The starting design is a 67-residue minibinder that lays its third helix across a β-sheet of the target, a DUF5666 domain-containing protein from Methylobacteriaceae.

Starting design: MRRALRRFRRRFRDPAEFEAFRRMAERALPDVDDDVSDEDFEFLFEALMRRFRRLRREARRRRRRRR

Target: MKPSILALALVLALPVAANAQGHSHKGPNGGELVDVAGGHAEFVDTPTEIALHLSDEDGKPVSAKGATGKATILSGGKTETVDLAPTGTKLAGALTKPLASGDKVVVSARTADGRKIQVRHVER

This is the structural model for those sequences.
């Protein structure tokens, strides 16, 4: 007797992880690692780039091929958007200027298999 | 955005003050995708509320100096 099919059905009833953002963890790329649906995402910014690194439940990097994303930056009462393109295991886009302290960023991304990823970030 | 704004209205006792905030928020976020969730809008609205309150304090200070 193998009730594996029933166990899979129960897993589908579990809460949506995208609503609960994990923090206090530093990712392998020096950024903020958060729990998302289906795994983890790590937000990293440099003076010239915003990136979201994708990994599975075990922390293993996963391909971003076929994924799409967009970052919305609210700075000083104005918004800018940055399209994020897949490169290897990350979604990344160019910044025209570094993020300033207190800037708010929301990232909306979708993987090739249809998973939606939502990340919120406050620049220190 | 409309749903998130309706939820945020509870933060205001004066309807005219909410209307001023709503106009500022709609100008700040003009072309935001449908992919932005209500929770993301509320996250952005918290930042805009801080700016709104600062601008109102500055406006009150300027009125007092001109009296």
């Amino acid at each position: 007797m193998k009730p594996s099919i029933l166990a899979l059905a129960l897993v589908l009833a579990l809460p949506v992880a995208a609503n609960a953002q994990g923090h206090s963890h530093k990712g392998p790329n020096g950024g903020e690692l958060v729990d998302v649906a289906g795994g983890h995402a790590e937000f990293v910014d440099t003076p010239t780039e915003i990136a979201l690194h994708l990994s599975d439940e075990d922390g293993k990097p996963v391909s971003a091929k076929g994924a799409t994303g967009k970052a919305t930056i609210l700075s000083g009462g104005k918004t800018e958007t940055v399209d994020l393109a897949p490169t290897g295991t990350k979604l990344a886009g160019a910044l025209t200027k570094p993020l300033a302290s207190g800037d708010k960023v929301v990232v909306s991304a979708r993987t090739a298999d249809g998973r939606k990823i939502q990340v919120r970030h406050v620049e220190r | 955005m409309r749903r998130a704004l309706r939820r945020f209205r509870r933060r205001f006792r004066d309807p005219a003050e909410f209307e001023a905030f709503r106009r500022m928020a709609e100008r700040a976020l003009p072309d935001v995708d449908d992919d932005v969730s209500d929770e993301d809008f509320e996250f952005l609205f918290e930042a805009l509320m801080r700016r709104f309150r600062r601008l109102r304090r500055e406006a009150r200070r300027r009125r007092r100096r001109r009296r």

On helix 3, binder F43, L44 and L48 cover a patch around target L74 and V106, while binder D40 pairs with target R120. The end of helix 2 and the following loop reach target T79 and K70. All binding effects here are estimated from computed structures, and none has been tested experimentally. Each step makes substitutions in the best binder so far, called the reference.

What does E39Y/D40E/F43L do to the starting design?

Prediction: It is expected to diminish binding sharply. In the reference, F43 lies against target K104, V106, R120 and V122, D40 forms a salt bridge with target R120, and E39 only grazes that arginine. The variant has no reliable pose. Leucine may be unable to cover what the aromatic ring does, although the three substitutions cannot be separated.

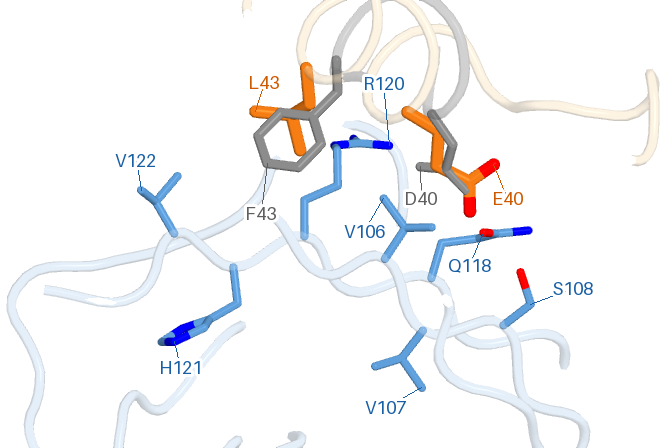
F43L and D40E, overlaid on the reference pose, with old side chains gray, new ones orange and target residues, including V106, R120 and V122, blue. The close-ups each come from a single predicted structure, whose polar contacts are dashed; the description keeps to bonds found in a majority of the models.

How does D33T/D35N/A47I fare?

Prediction: Modeled binding is diminished. The loop gives up two negative charges, including the partner of target K70, and a branched side chain replaces the helix 3 alanine beside target K104. Lost attraction or crowding could be responsible, but the variant's placement is too uncertain to tell.

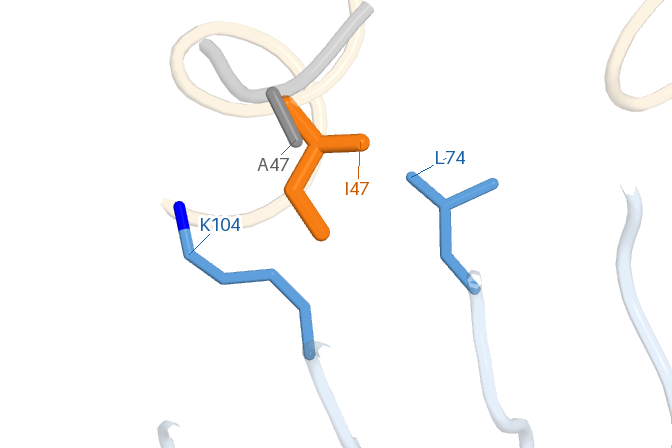
A47I, overlaid on the reference pose, near target L74 and K104.

What follows from P30L/F43Q/L44E?

Prediction: Binding is predicted to diminish greatly. Loop residue P30 only brushes target T79, whereas F43 and L44 both cover target V106, with L44 also meeting target L74. No convincing complex forms, plausibly because polar groups are costly to bury against these nonpolar side chains.

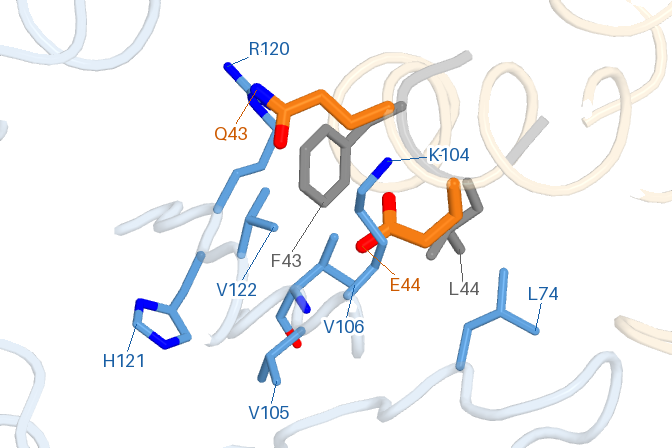
L44E and F43Q, overlaid on the reference pose, near target L74, V106 and V122.

What happens with L44M/A47R/R51Q, all on helix 3?

Prediction: The combination is expected to diminish binding strongly. It alters the leucine on target L74 and V106, removes the arginine that hydrogen-bonds to the backbone of target G76, and puts a positive charge beside target K104. Repulsion there is possible, though no dependable pose shows it.

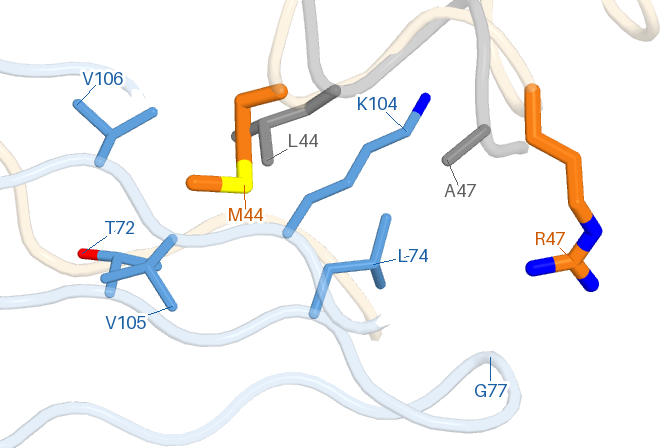
L44M and A47R with target L74, K104 and V106.

How does the design respond to D33R/D35H/R51K?

Prediction: Computed binding diminishes steeply. D33R turns the acidic partner of target K70 into a like charge, and R51K shortens the side chain reaching target G76. Binder D35 has only marginal contact with target S108 and Q118. The charge reversal is a reasonable suspect, but the new contacts are unresolved.

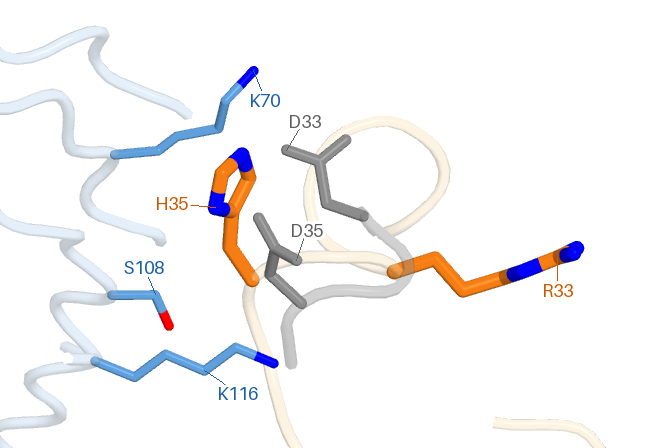
D35H and D33R with target K70, S108 and K116.

What is the effect of D35T/F43Q?

Prediction: The pair is predicted to diminish binding severely. The variant cannot be placed with confidence. Since D35 hardly meets the target here, the likelier cause is removal of the F43 ring from target V106 and V122, consistent with both earlier steps that replace it.

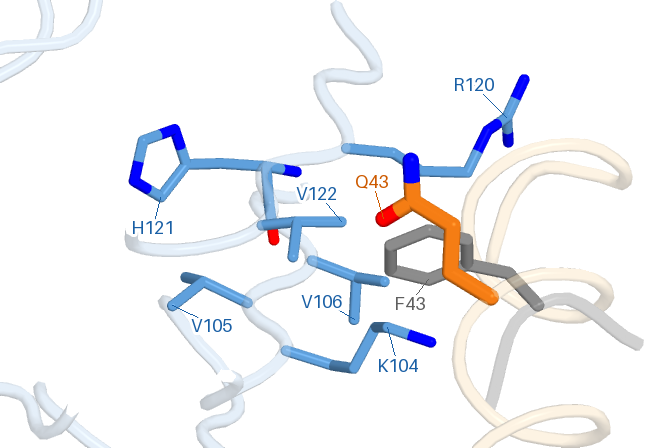
F43Q, overlaid on the reference pose, near target K104, V106, R120 and V122.

Where does A28Q/R51L lead?

Prediction: It leads to greatly diminished predicted binding. A28, on helix 2, bonds to target T79 through its backbone, which glutamine could also do. Leucine, however, has no side-chain donor to offer target G76. Without a trustworthy pose, neither substitution can be singled out.

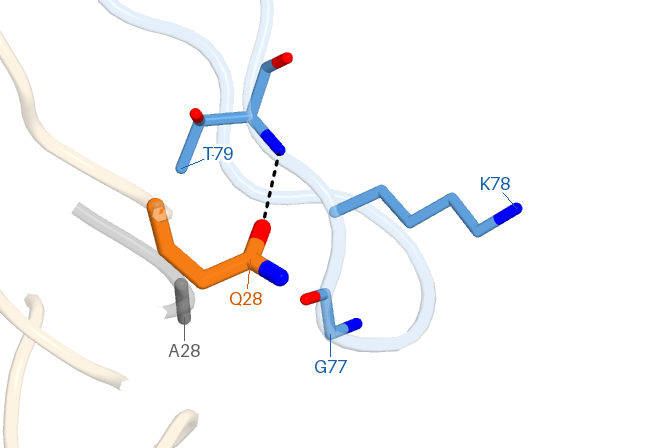
A28Q with target G77, K78 and T79.

How does A28E/E39W/D40E compare with the reference?

Prediction: Binding is expected to diminish sharply. E39W adds bulk beside target R120, D40E lengthens the acid lying on target V106, and A28E adds charge near target T79. No clear pose emerges. Both steps containing D40E suggest that keeping the charge is not enough, though neither isolates it.

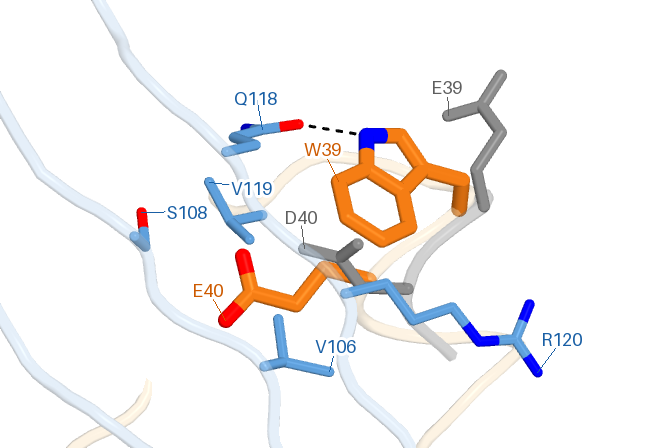
D40E and E39W with target V106, Q118 and R120.

What comes of L29A/D40A?

Prediction: These substitutions are predicted to boost binding greatly. In the loop, A29 still touches target T79. A40 gives up the salt bridge to target R120 but rests on target V106 and Q118. Binder S37 gains a backbone hydrogen bond to target Q118, and binder L48 reaches target G77. A small nonpolar residue may let helix 3 settle better on the sheet, though L29A could contribute too. This variant becomes the reference.

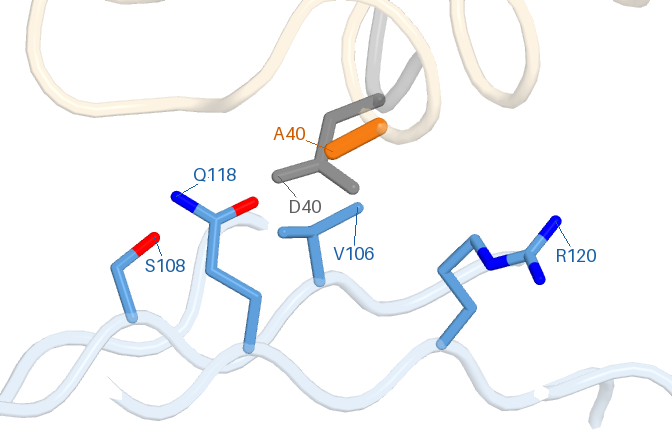
D40A with target V106, S108, Q118 and R120.

What does A29F/A47S do?

Prediction: Modeled binding is strongly diminished. An aromatic ring replaces the methyl group on target T79, and a hydroxyl is added beside target K104. The variant lacks a reliable pose, and the former contacts do not explain so large an effect.

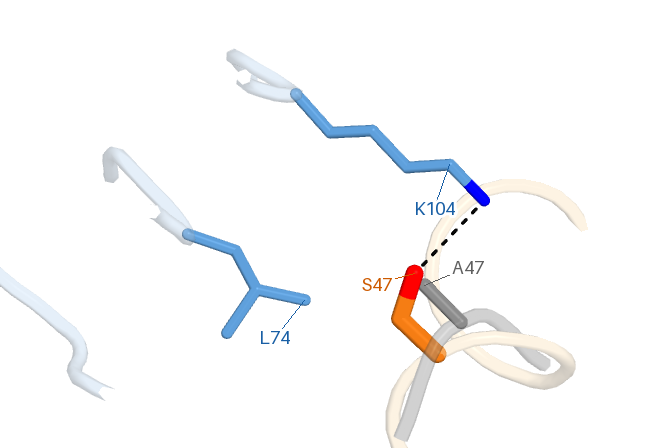
A47S with target L74 and K104.

And what about A29F/R51Y?

Prediction: This pairing is expected to boost binding. F29 stays against target T79, although a backbone-to-backbone hydrogen bond between that threonine and binder A28 is lost. Y51 covers target G76 and G77, where the reference's arginine rests only on G77. Glycines leave their backbone exposed, which may suit a flat ring. Both substitutions are kept, so F29 is tolerated in this setting.

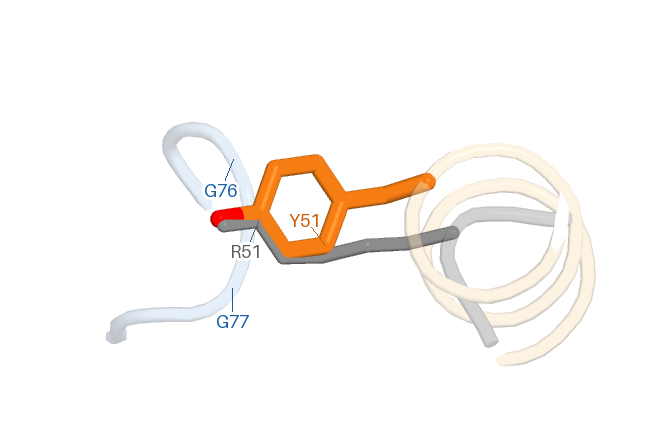
R51Y with target G76 and G77.

How does S37Q/A47Y fare?

Prediction: Binding is predicted to diminish greatly. Loop residue S37 hydrogen-bonds to target Q118 through both backbone and side chain, and glutamine may be too long to preserve that arrangement. Tyrosine may also crowd target K104. Both ideas remain inferences, as the variant's position is uncertain.

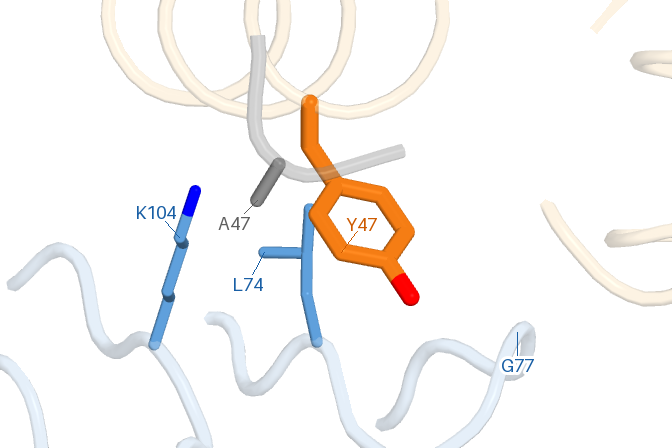
A47Y with target L74, G77 and K104.

What follows from D35N/S37Q, both in the loop?

Prediction: Computed binding diminishes sharply. D35N neutralizes an acid at the fringe of target R110, and S37Q removes the hydroxyl that bonds to target Q118. No dependable pose results even with A47 intact, which strengthens the case for serine at 37 without proving it.

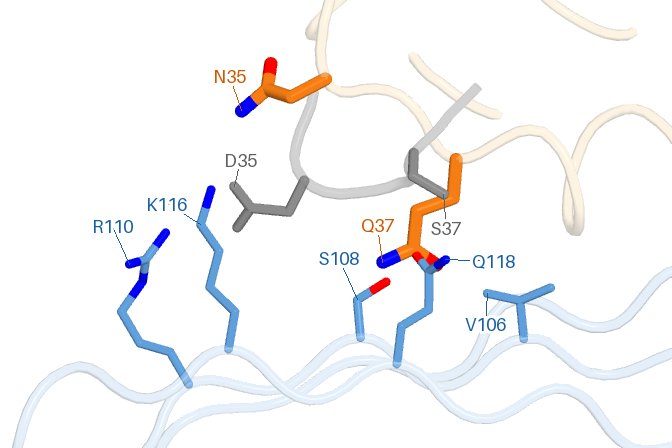
D35N and S37Q, overlaid on the reference pose, near target S108, R110 and Q118.

What happens with V36I/A47S/M49L?

Prediction: Together they are predicted to boost binding. Where V36 only skims the sheet, the longer I36 rests on target T72. S47 keeps alanine's contact with target K104 and adds a hydrogen bond. Binder F43 gains a backbone hydrogen bond to that lysine and a contact with target H121. Position 49 has no lasting target contact before or after. A47S also appears in the unfavorable A29F/A47S, so its value may depend on context. All three substitutions enter the reference.

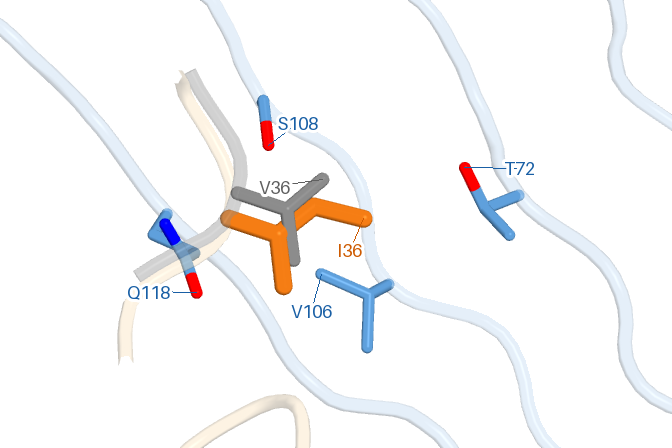
V36I with target T72, V106, S108 and Q118.

What is the effect of S47D/R50P?

Prediction: The pair is expected to diminish binding severely. On charge alone it looks attractive, placing an acid beside target K104 and removing a nearby arginine. But proline lacks the backbone NH that a helix needs and may distort helix 3. The variant has no credible pose, leaving the aspartate's own effect unknown.

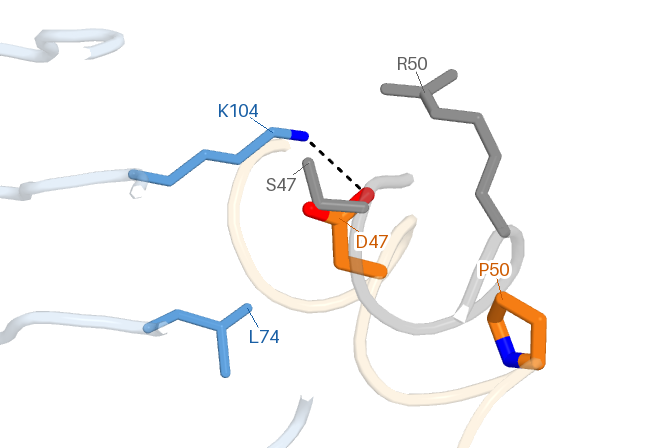
S47D and R50P with target L74 and K104.

How does the design respond to D35E/I36E?

Prediction: Predicted binding is greatly diminished. E35 preserves the salt bridge that D35 now makes with target R110, while E36 trades packing on target T72 for a hydrogen bond to target S108. Binder S37 and F43 lose their backbone bonds to target Q118 and K104, respectively, and F43 leaves target H121. The new polar contact apparently cannot repay this wider loosening.

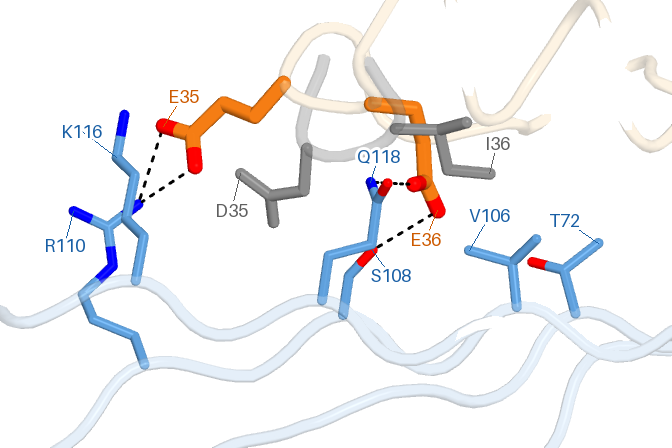
I36E and D35E with target T72, S108, R110 and Q118.

What comes of I36F/L44I/Y51S?

Prediction: The set is predicted to diminish binding strongly. F36 reaches target V106 as well as T72, and I44 retains leucine's partners, target L74 and V106. S51, however, scarcely meets target G77, whereas tyrosine covers both glycines. Losing that cover is a plausible cause, although β-branched isoleucine may also suit the helix less well.

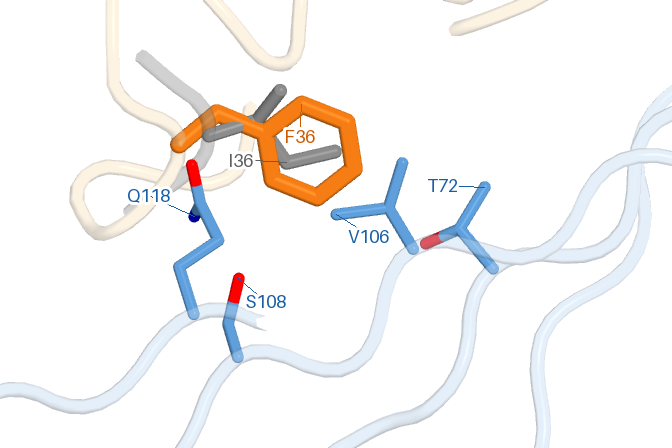
I36F with target T72, V106, S108 and Q118.

How does S47F/L48Y compare with the reference?

Prediction: Binding is expected to diminish steeply. F47 loses serine's hydrogen bond and nearly all contact with target K104. Y48 stays on target L74 and bonds to the backbone of target G77. Elsewhere, binder I36 shifts from target T72 to V106, binder A28 releases target T79, and binder Y51 leaves target G76. Despite new contacts with target K78 and R120, the larger rings seem to push the binder into a poorer fit.

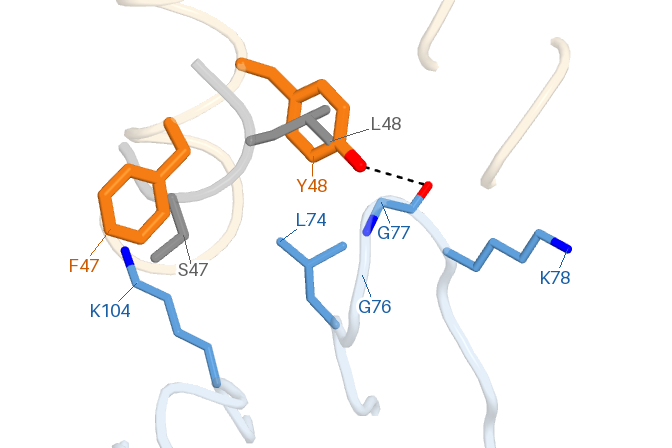
L48Y and S47F with target L74, G76, G77 and K104.

What does D35A/A40Q/L44V do?

Prediction: It is predicted to diminish binding greatly. D35A removes the partner of target R110, A40Q puts a larger polar group back over target V106, and L44V shortens the side chain spanning target L74 and V106. Any of these could matter, and the variant cannot be reliably placed.

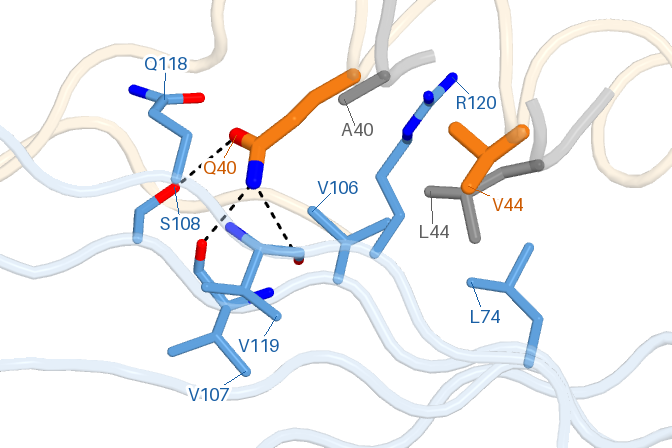
A40Q and L44V with target L74, V106, Q118 and R120.

The best design overall is the reference reached with V36I/A47S/M49L. It differs from the start by L29F/V36I/D40A/A47S/M49L/R51Y, which together are predicted to boost binding greatly, and its modeled interface is well defined.

Final design: MRRALRRFRRRFRDPAEFEAFRRMAERAFPDVDDDISDEAFEFLFESLLRYFRRLRREARRRRRRRR

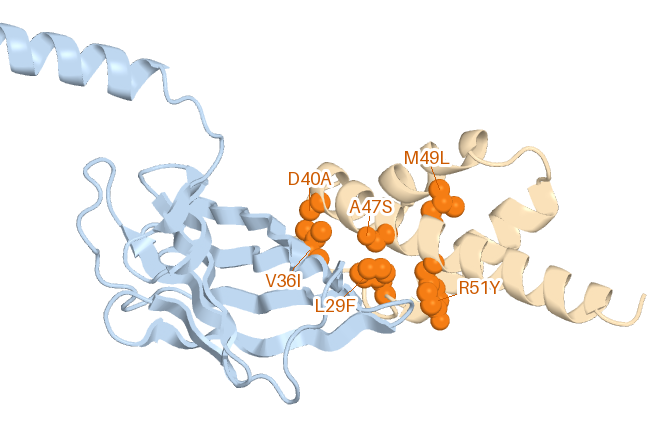
The final complex, with the target pale blue, the binder pale orange and side chains that differ from the start as orange spheres.

For this target, the predictions favor a nonpolar center on binder helix 3: phenylalanine at 43 against target K104, V106, R120, H121 and V122, and leucines at 44 and 48 over target L74. Small residues flank it, with alanine at 40 on target V106 and serine at 47 bonding to target K104. Tyrosine at 51 covers target G76 and G77. In the binder loop, they favor isoleucine at 36 on target T72, serine at 37 bonding to target Q118, and aspartates at 33 and 35 paired with target K70 and R110. Binder F29 and the backbone of A28 hold target T79.

The predictions disfavor replacing binder F43, putting acids at 36 or 44, enlarging 40 or 47, lengthening 37, reversing the charge at 33, and introducing proline into helix 3. Because every step combines substitutions, these preferences are best read as a set.